Engineer: The target is the NAD(P)(+)--arginine ADP-ribosyltransferase from Rotaria.

Target sequence: MNRFTEFELVKQQLTPIAGYWAYPLVSLEQALAPLSSKINELDRSIKEVKKHCVCRSEYGLTLDESAALFLYTMEAGESSFYRILNKTLRNEDRSQAIEWFHYLKLFDTALRKLPSKNGCIWRGVSGDLSKYYNENDIITWWSITSCSLSAKESERFLVPGGASTLFMIECVNGKNISGYSIYRNEKEIVLGIGSKFRVISNALKHGKLNVVHLKELESNGTENVSNESSEPNGASVSLNKRVCSK

Starting minibinder: SEERRREREERRAGMGPEEALRPMKKEFTAAHMLADILLRELEEDDVPEFRPEVAEIRREFDRTPVSEAGVDRLDELLDRILSVIRRERAL

This is the structural model for those sequences.
Amino acid sequence: MNRFTEFELVKQQLTPIAGYWAYPLVSLEQALAPLSSKINELDRSIKEVKKHCVCRSEYGLTLDESAALFLYTMEAGESSFYRILNKTLRNEDRSQAIEWFHYLKLFDTALRKLPSKNGCIWRGVSGDLSKYYNENDIITWWSITSCSLSAKESERFLVPGGASTLFMIECVNGKNISGYSIYRNEKEIVLGIGSKFRVISNALKHGKLNVVHLKELESNGTENVSNESSEPNGASVSLNKRVCSK
Amino acid sequence: SEERRREREERRAGMGPEEALRPMKKEFTAAHMLADILLRELEEDDVPEFRPEVAEIRREFDRTPVSEAGVDRLDELLDRILSVIRRERAL
């Protein structure tokens, strides 16, 4: 299993994570320092991804922003950085995400500098998940989601002989990170945390393949929530959440 | 394909008219989008061994009515498209 096929949770109702927008941009090393005891060989991983980060002036990403994207794409089995991060983002205890806020600020700032993809993207997973996606449901995906620009390549990630689910996603804010991935050939499109969708259909069954058709809502799942009165549980626990560099 | 046609008929037999019609429209829309996109990807690959078969599938796809009347033909075309993808992958 990799980041394209990581098992997605069934429909959850969580408190949004939005407090990281108030955090300053810092180096990747500073952003991840609180996590050094939780992620094996983190310092080595940071050095490794920064070796791959050629300054990419096309969209103005800094070295640290580019490295944040590269680090997300690294595969290390059960120890993969994105697995630990995405498990945290799906945790009911939203305060667990606070120690990630500087990294999330870097990551999301990097994504926002990239052009938005408006069009169809694909994600294939093992098992029949269609029963959790009923027509006209509003679905939120709470973690960072890796998708493919190629439908044919998404079918390749499916487990042979078993039931499978192919998500056919009409996105508006997908971000092409293939130029910032160690695996440049994967045509990777990323959807940010808190992306929302309407289920258009779960009706297509073709053999053991189940197709779920989603349309992204223009809520901008990572967008600032400054006009809303509610505070996410994670942000409330952090106190003094308005700490911004000048 | 005949098995999936029978399965659709059995599923519809257990539903009221309006309930049966709604899933059919959504199934066709999703199948049409998936087939078209996979077919475009195969056309882009342009593998010589499959070029004539892909071209024939494209002609049949373009002639398939965009309606419930085309559901069974579209289902068969999707089988053929997936078969080409699998054989292409085996090369």

Analyst: All structures and outcomes here are computed predictions, not measurements.

Engineer: The first round makes the binder replacements E27N and L78F. E27, in helix 2, rests against the target's A203 and L204, and L78, in helix 4, against its H206. What happens?

Analyst: The variant ranks lower than the start. F78 still meets H206, but N27 keeps only A203. The binder's A30 also leaves L204, and its K26 and R89 lose contacts. Less cover for the hydrophobic L204 may contribute.

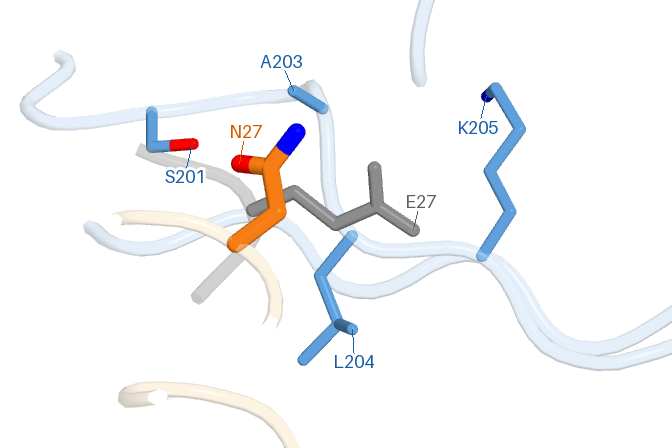
E27N beside the target's A203 and L204, with the old side chain gray, the new one orange and target residues blue. Throughout, dashed lines are the polar contacts of just the one model drawn; the text follows the consensus of the predictions, so the two can differ.

Engineer: What about E41D with D79T? E41, in helix 2, hydrogen-bonds to the target's S150 and the backbone of A151 and K152. D79, in helix 4, hydrogen-bonds to its H206.

Analyst: The modelled interaction gets weaker. T79 keeps its bond, while D41 merely lies against K152. Aspartate preserves the charge but is probably too short to reach glutamate's partners.

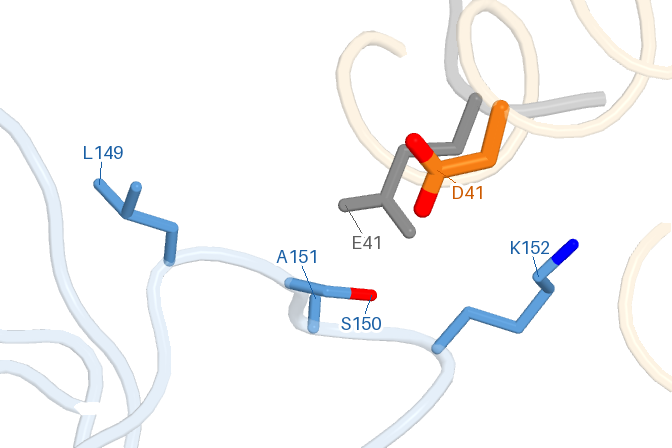
E41D with the target's S150, A151 and K152.

Engineer: Next are L78I and R86K in helix 4, where L78 touches the target's H206 and R86 forms a salt bridge with its E155.

Analyst: They are predicted to destabilize the complex. I78 stays on H206, but K86 finds no lasting partner, and the binder's L34 and E41 lose some packing. Lysine may lack the reach of arginine.

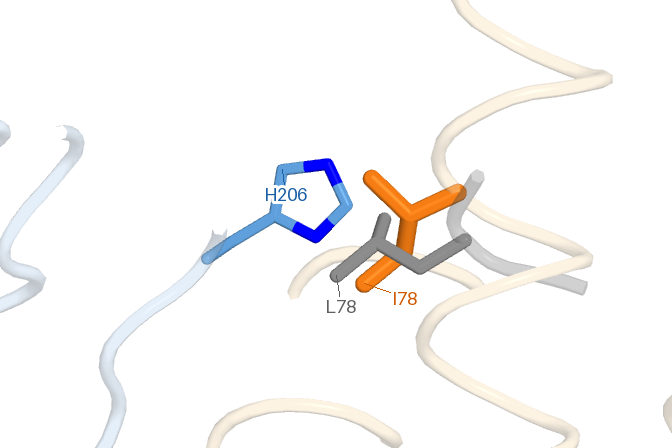
L78I next to the target's H206.

Engineer: How do R4K, in helix 1, and L78F fare? Both original residues lean on the target's H206.

Analyst: This pair ranks far lower. F78 maintains contact, whereas K4 only grazes the histidine. Arginine's flat end may suit the ring better, though that hardly explains so large a drop.

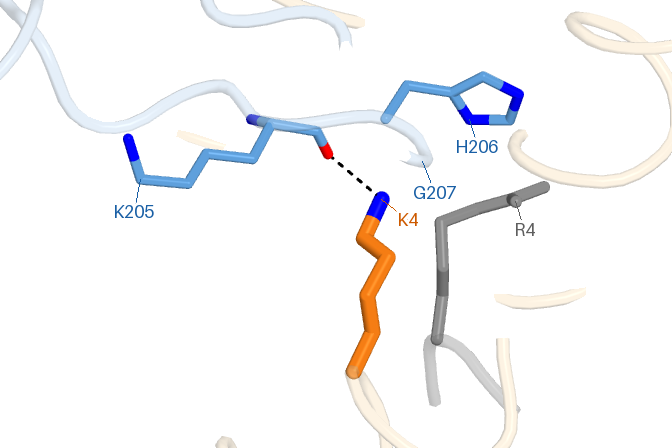
R4K near the target's K205, H206 and G207.

Engineer: Now take E41M with R89N. E41 bonds to the target's S150 and nearby backbone. R89, in helix 4, pairs with its E155 and lies against the like-charged R156.

Analyst: The modelled interaction gets much weaker, and no reliable binding arrangement emerges. Methionine cannot reproduce glutamate's hydrogen bonds and asparagine cannot form a salt bridge, so either could be responsible.

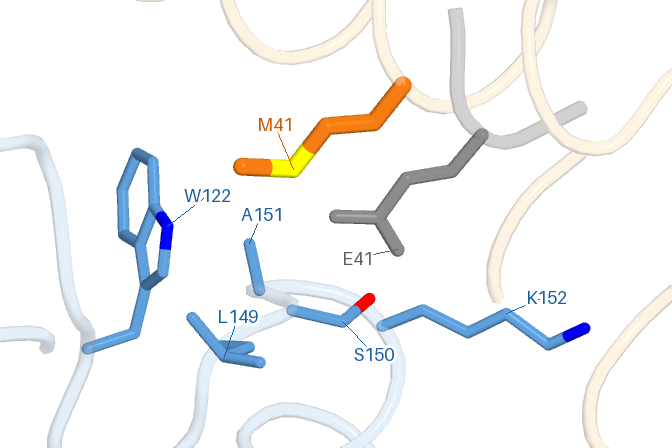
E41M with the target's W122, S150, A151 and K152.

Engineer: And D79N with R89K? D79 bonds to the target's H206, and R89 contacts its E155 and R156.

Analyst: The design ranks lower. N79 keeps the bond and nestles against H206, but K89 holds no steady contact, and the binder's L34 leaves the target's L166. Positive charge alone seems insufficient at 89.

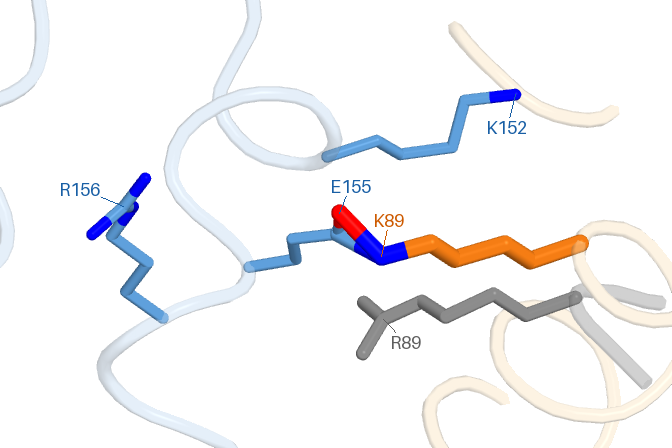
R89K facing the target's K152, E155 and R156.

Engineer: A31L and E41L both sit in helix 2. A31 touches the target's L204, and E41 bonds to its S150 and neighboring backbone. What follows?

Analyst: They are predicted to destabilize the complex greatly, leaving its geometry uncertain. Leucine at 41 cannot satisfy those polar groups, a plausible cause, though added bulk at 31 could also matter.

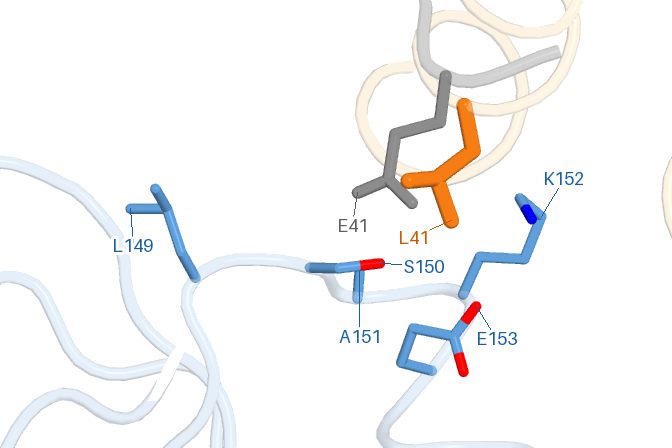
E41L, with the variant laid onto the earlier design's pose, near the target's S150, A151 and K152.

Engineer: The next round has A30M and M33F, also in helix 2. A30 touches the target's L204, and M33 its M168 and H213.

Analyst: The modelled interaction gets stronger, and this becomes the current lead. M30 spreads across the target's M168, L204, V211 and H213, while F33 settles on C120, W122 and M168. Although the binder's E41 loses its packing on A151, the pair probably buries more of this largely hydrophobic strand surface. Neither replacement can take sole credit.

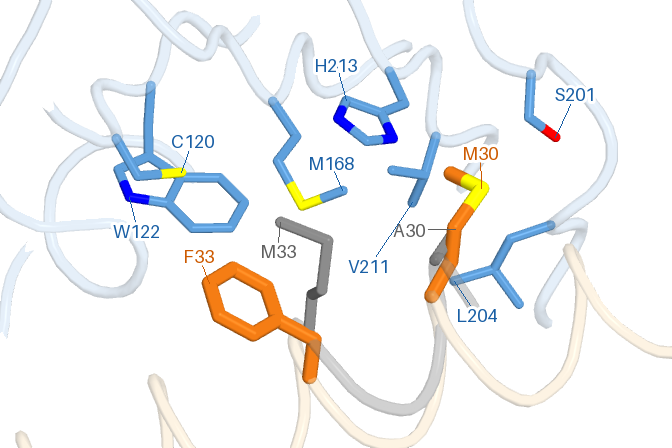
A30M and M33F against the target's C120, W122, M168, L204, V211 and H213.

Engineer: From that lead, what do M30Y and L78M do? M30 covers the target's M168, L204, V211 and H213, and L78 meets its H206.

Analyst: The result ranks lower. M78 retains H206. Y30 hydrogen-bonds to H213 and reaches S201 but gives up V211. The binder's E27 and A31 also leave L204, and its F33 leaves W122. The rigid ring may disturb neighboring packing more than the new bond repays.

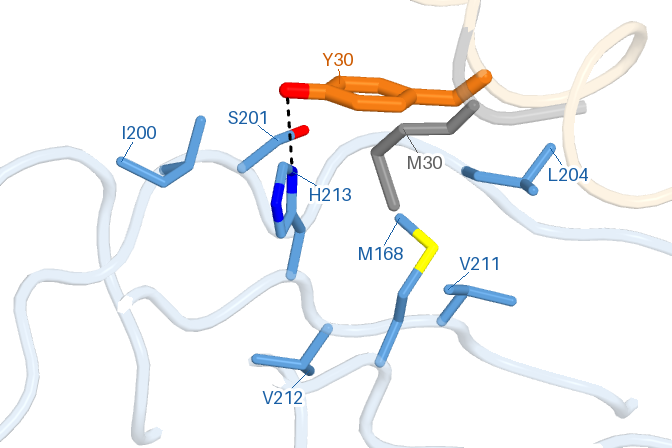
M30Y among the target's M168, S201, L204, V211 and H213.

Engineer: Consider E41T with E88L. E41 bonds around the target's S150, while E88, in helix 4, forms salt bridges with its K152 and R156.

Analyst: This ranks far below the current lead, with no dependable placement of the binder. Both replacements remove negative charge beside a positive patch, and threonine is probably too short to take over E41's bonds.

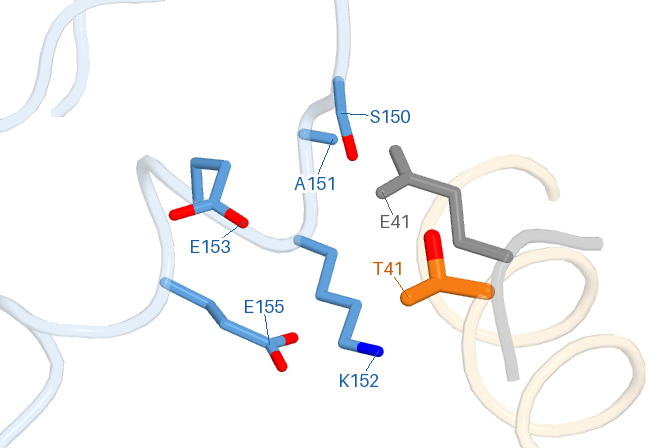
E41T near the target's S150, A151 and K152.

Engineer: What of E41L with L42I? E41 bonds to the target's S150 and adjoining backbone, and its helix neighbor L42 touches the target's K152.

Analyst: The modelled interaction gets much weaker, and the docking is again uncertain. With such a mild change at 42, suspicion falls on losing glutamate, although E41 is never replaced alone.

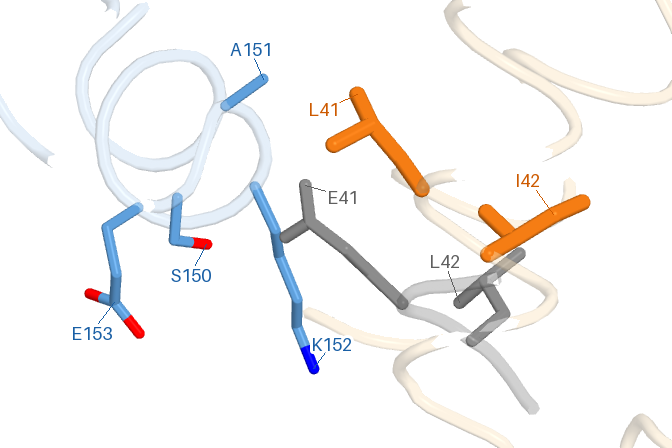
E41L and L42I beside the target's S150, A151, K152 and E153.

Engineer: Then come I85Y and R89I in helix 4. I85 rests on the target's K152. In the current lead, R89 lies against its R156 and bonds to the backbone of R156 and L158.

Analyst: The pair is predicted to destabilize the complex sharply. Y85 bonds to the backbone of K152, and both new residues touch K152 and E155, but I89 cannot make arginine's bonds. The binder shifts, and its K26, F33 and L34 lose contacts. Accommodating the new side chains may pull helix 2 out of place.

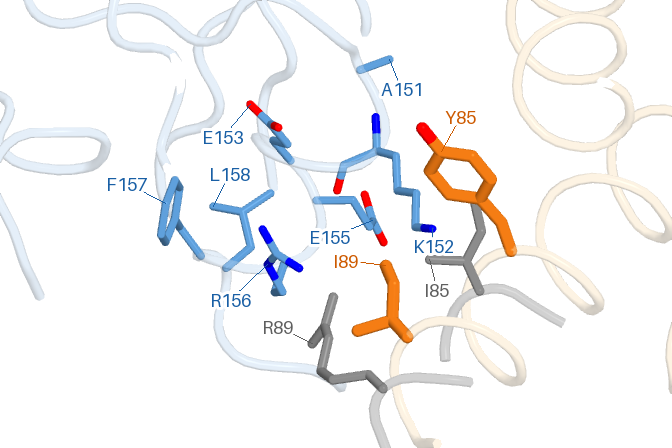
R89I and I85Y with the target's K152, E155, R156 and L158.

Engineer: How about K26L with M30A? K26, in helix 2, pairs with the target's E135, bonds to the backbone of I200 and touches S201. M30 covers the patch around its V211.

Analyst: The variant ranks lower. L26 scarcely reaches those partners, and A30 retains only L204. The binder's R4 gains a bond to the target's K205 backbone, but its R89 loses one to R156. Lost charge pairing and thinner packing probably both count.

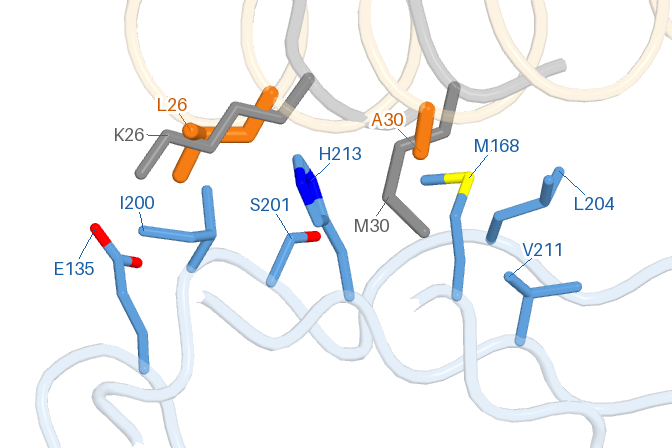
M30A and K26L with the target's E135, M168, I200, L204 and V211.

Engineer: What do M30K and E88W give? M30 sits on the target's hydrophobic patch, and E88 pairs with its K152 and R156.

Analyst: A much weaker modelled interaction. The binder moves, K30 just brushes the target's A203 and L204, and W88 lies on K152 without the salt bridges. Some packing appears elsewhere, but the binder's K26 and E27 lose contacts. A charge on the hydrophobic patch and a ring on the charged one both look ill suited.

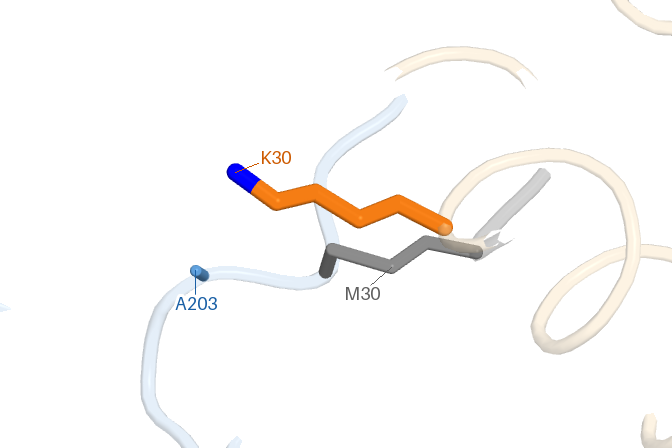
M30K near the target's A203, with the old binder laid onto the new pose.

Engineer: Next are P52D and I85V. P52, in helix 3, has no lasting target contact, and I85 touches the target's K152.

Analyst: Together they are predicted to stabilize the complex, and both join the current lead. D52 makes no steady contact either, and V85 still touches K152, so the contacts don't explain the gain. Removing a helical proline might help the binder's own fold.

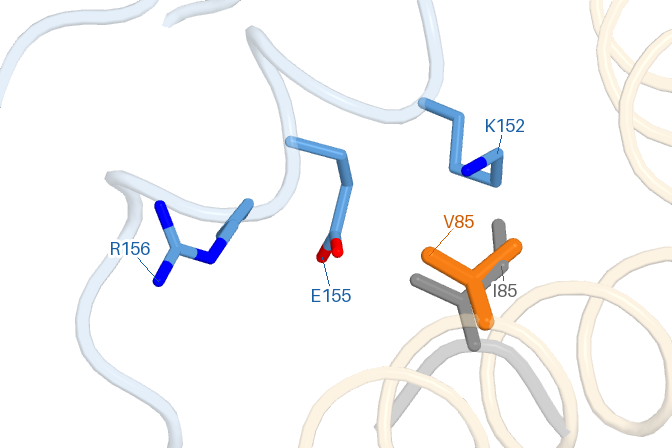
I85V beside the target's K152, E155 and R156.

Engineer: And M30A with L34F? M30 spans the target's M168, S201, L204, V211 and H213. L34, also in helix 2, sits on its W122 and L166.

Analyst: That ranks far lower. F34 keeps both partners and adds L204, L209 and V211, while A30 hardly reaches L204. The ring apparently cannot make up for methionine's coverage, or brings strain of its own.

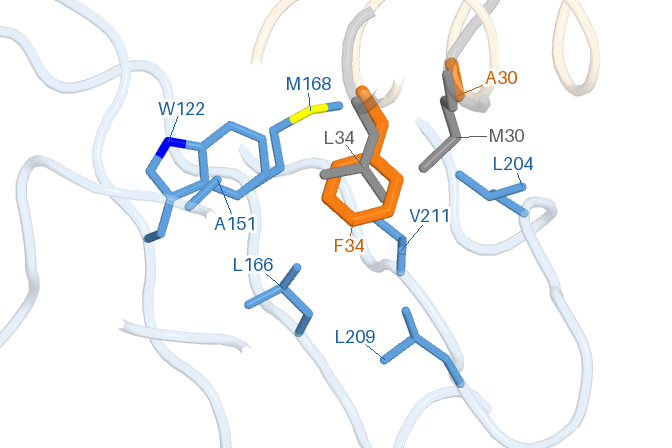
L34F and M30A with the target's W122, L166, M168, L204, L209 and V211.

Engineer: Which design is best overall?

Analyst: The one carrying A30M, M33F, P52D and I85V, which ranks higher than the start and has a confidently predicted interface.

Final sequence: SEERRREREERRAGMGPEEALRPMKKEFTMAHFLADILLRELEEDDVPEFRDEVAEIRREFDRTPVSEAGVDRLDELLDRILSVVRRERAL

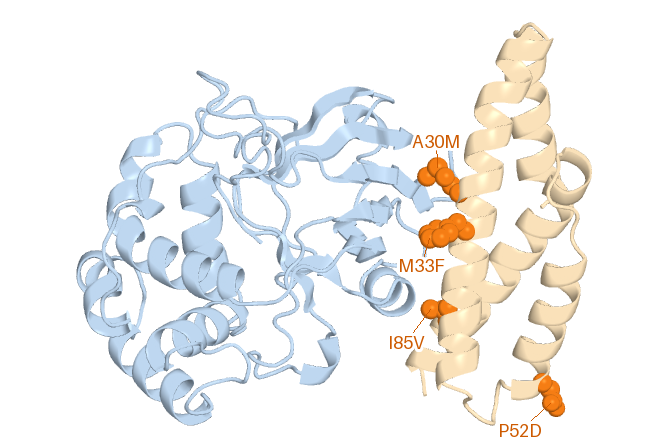
The final complex, with the target pale blue, the binder pale orange and side chains that differ from the start as orange spheres.

Engineer: So what does this target want from a binder?

Analyst: The predictions favor hydrophobic side chains along binder helix 2, with flexible M30 and aromatic F33 joining L34 and I37 over the target's W122, L166, M168, L204 and V211. Polar anchors flank them. The binder's K26 pairs with the target's E135, and its E41 has the length and chemistry to bond to S150 and the adjacent backbone.

The target's charged helix suits acidic binder residues at 45 and 88 for K152, a compact valine at 85, and arginines at 86 and 89 for E155 and the R156 backbone. Its H206 suits leucine at binder position 78 and hydrogen-bonding partners at 75 and 79.

Since replacements come in pairs, individual preferences remain inferences. The predictions argue against giving up E41, trading interface arginines for lysine, putting alanine, tyrosine or lysine at 30, and exchanging salt bridges for hydrophobic bulk.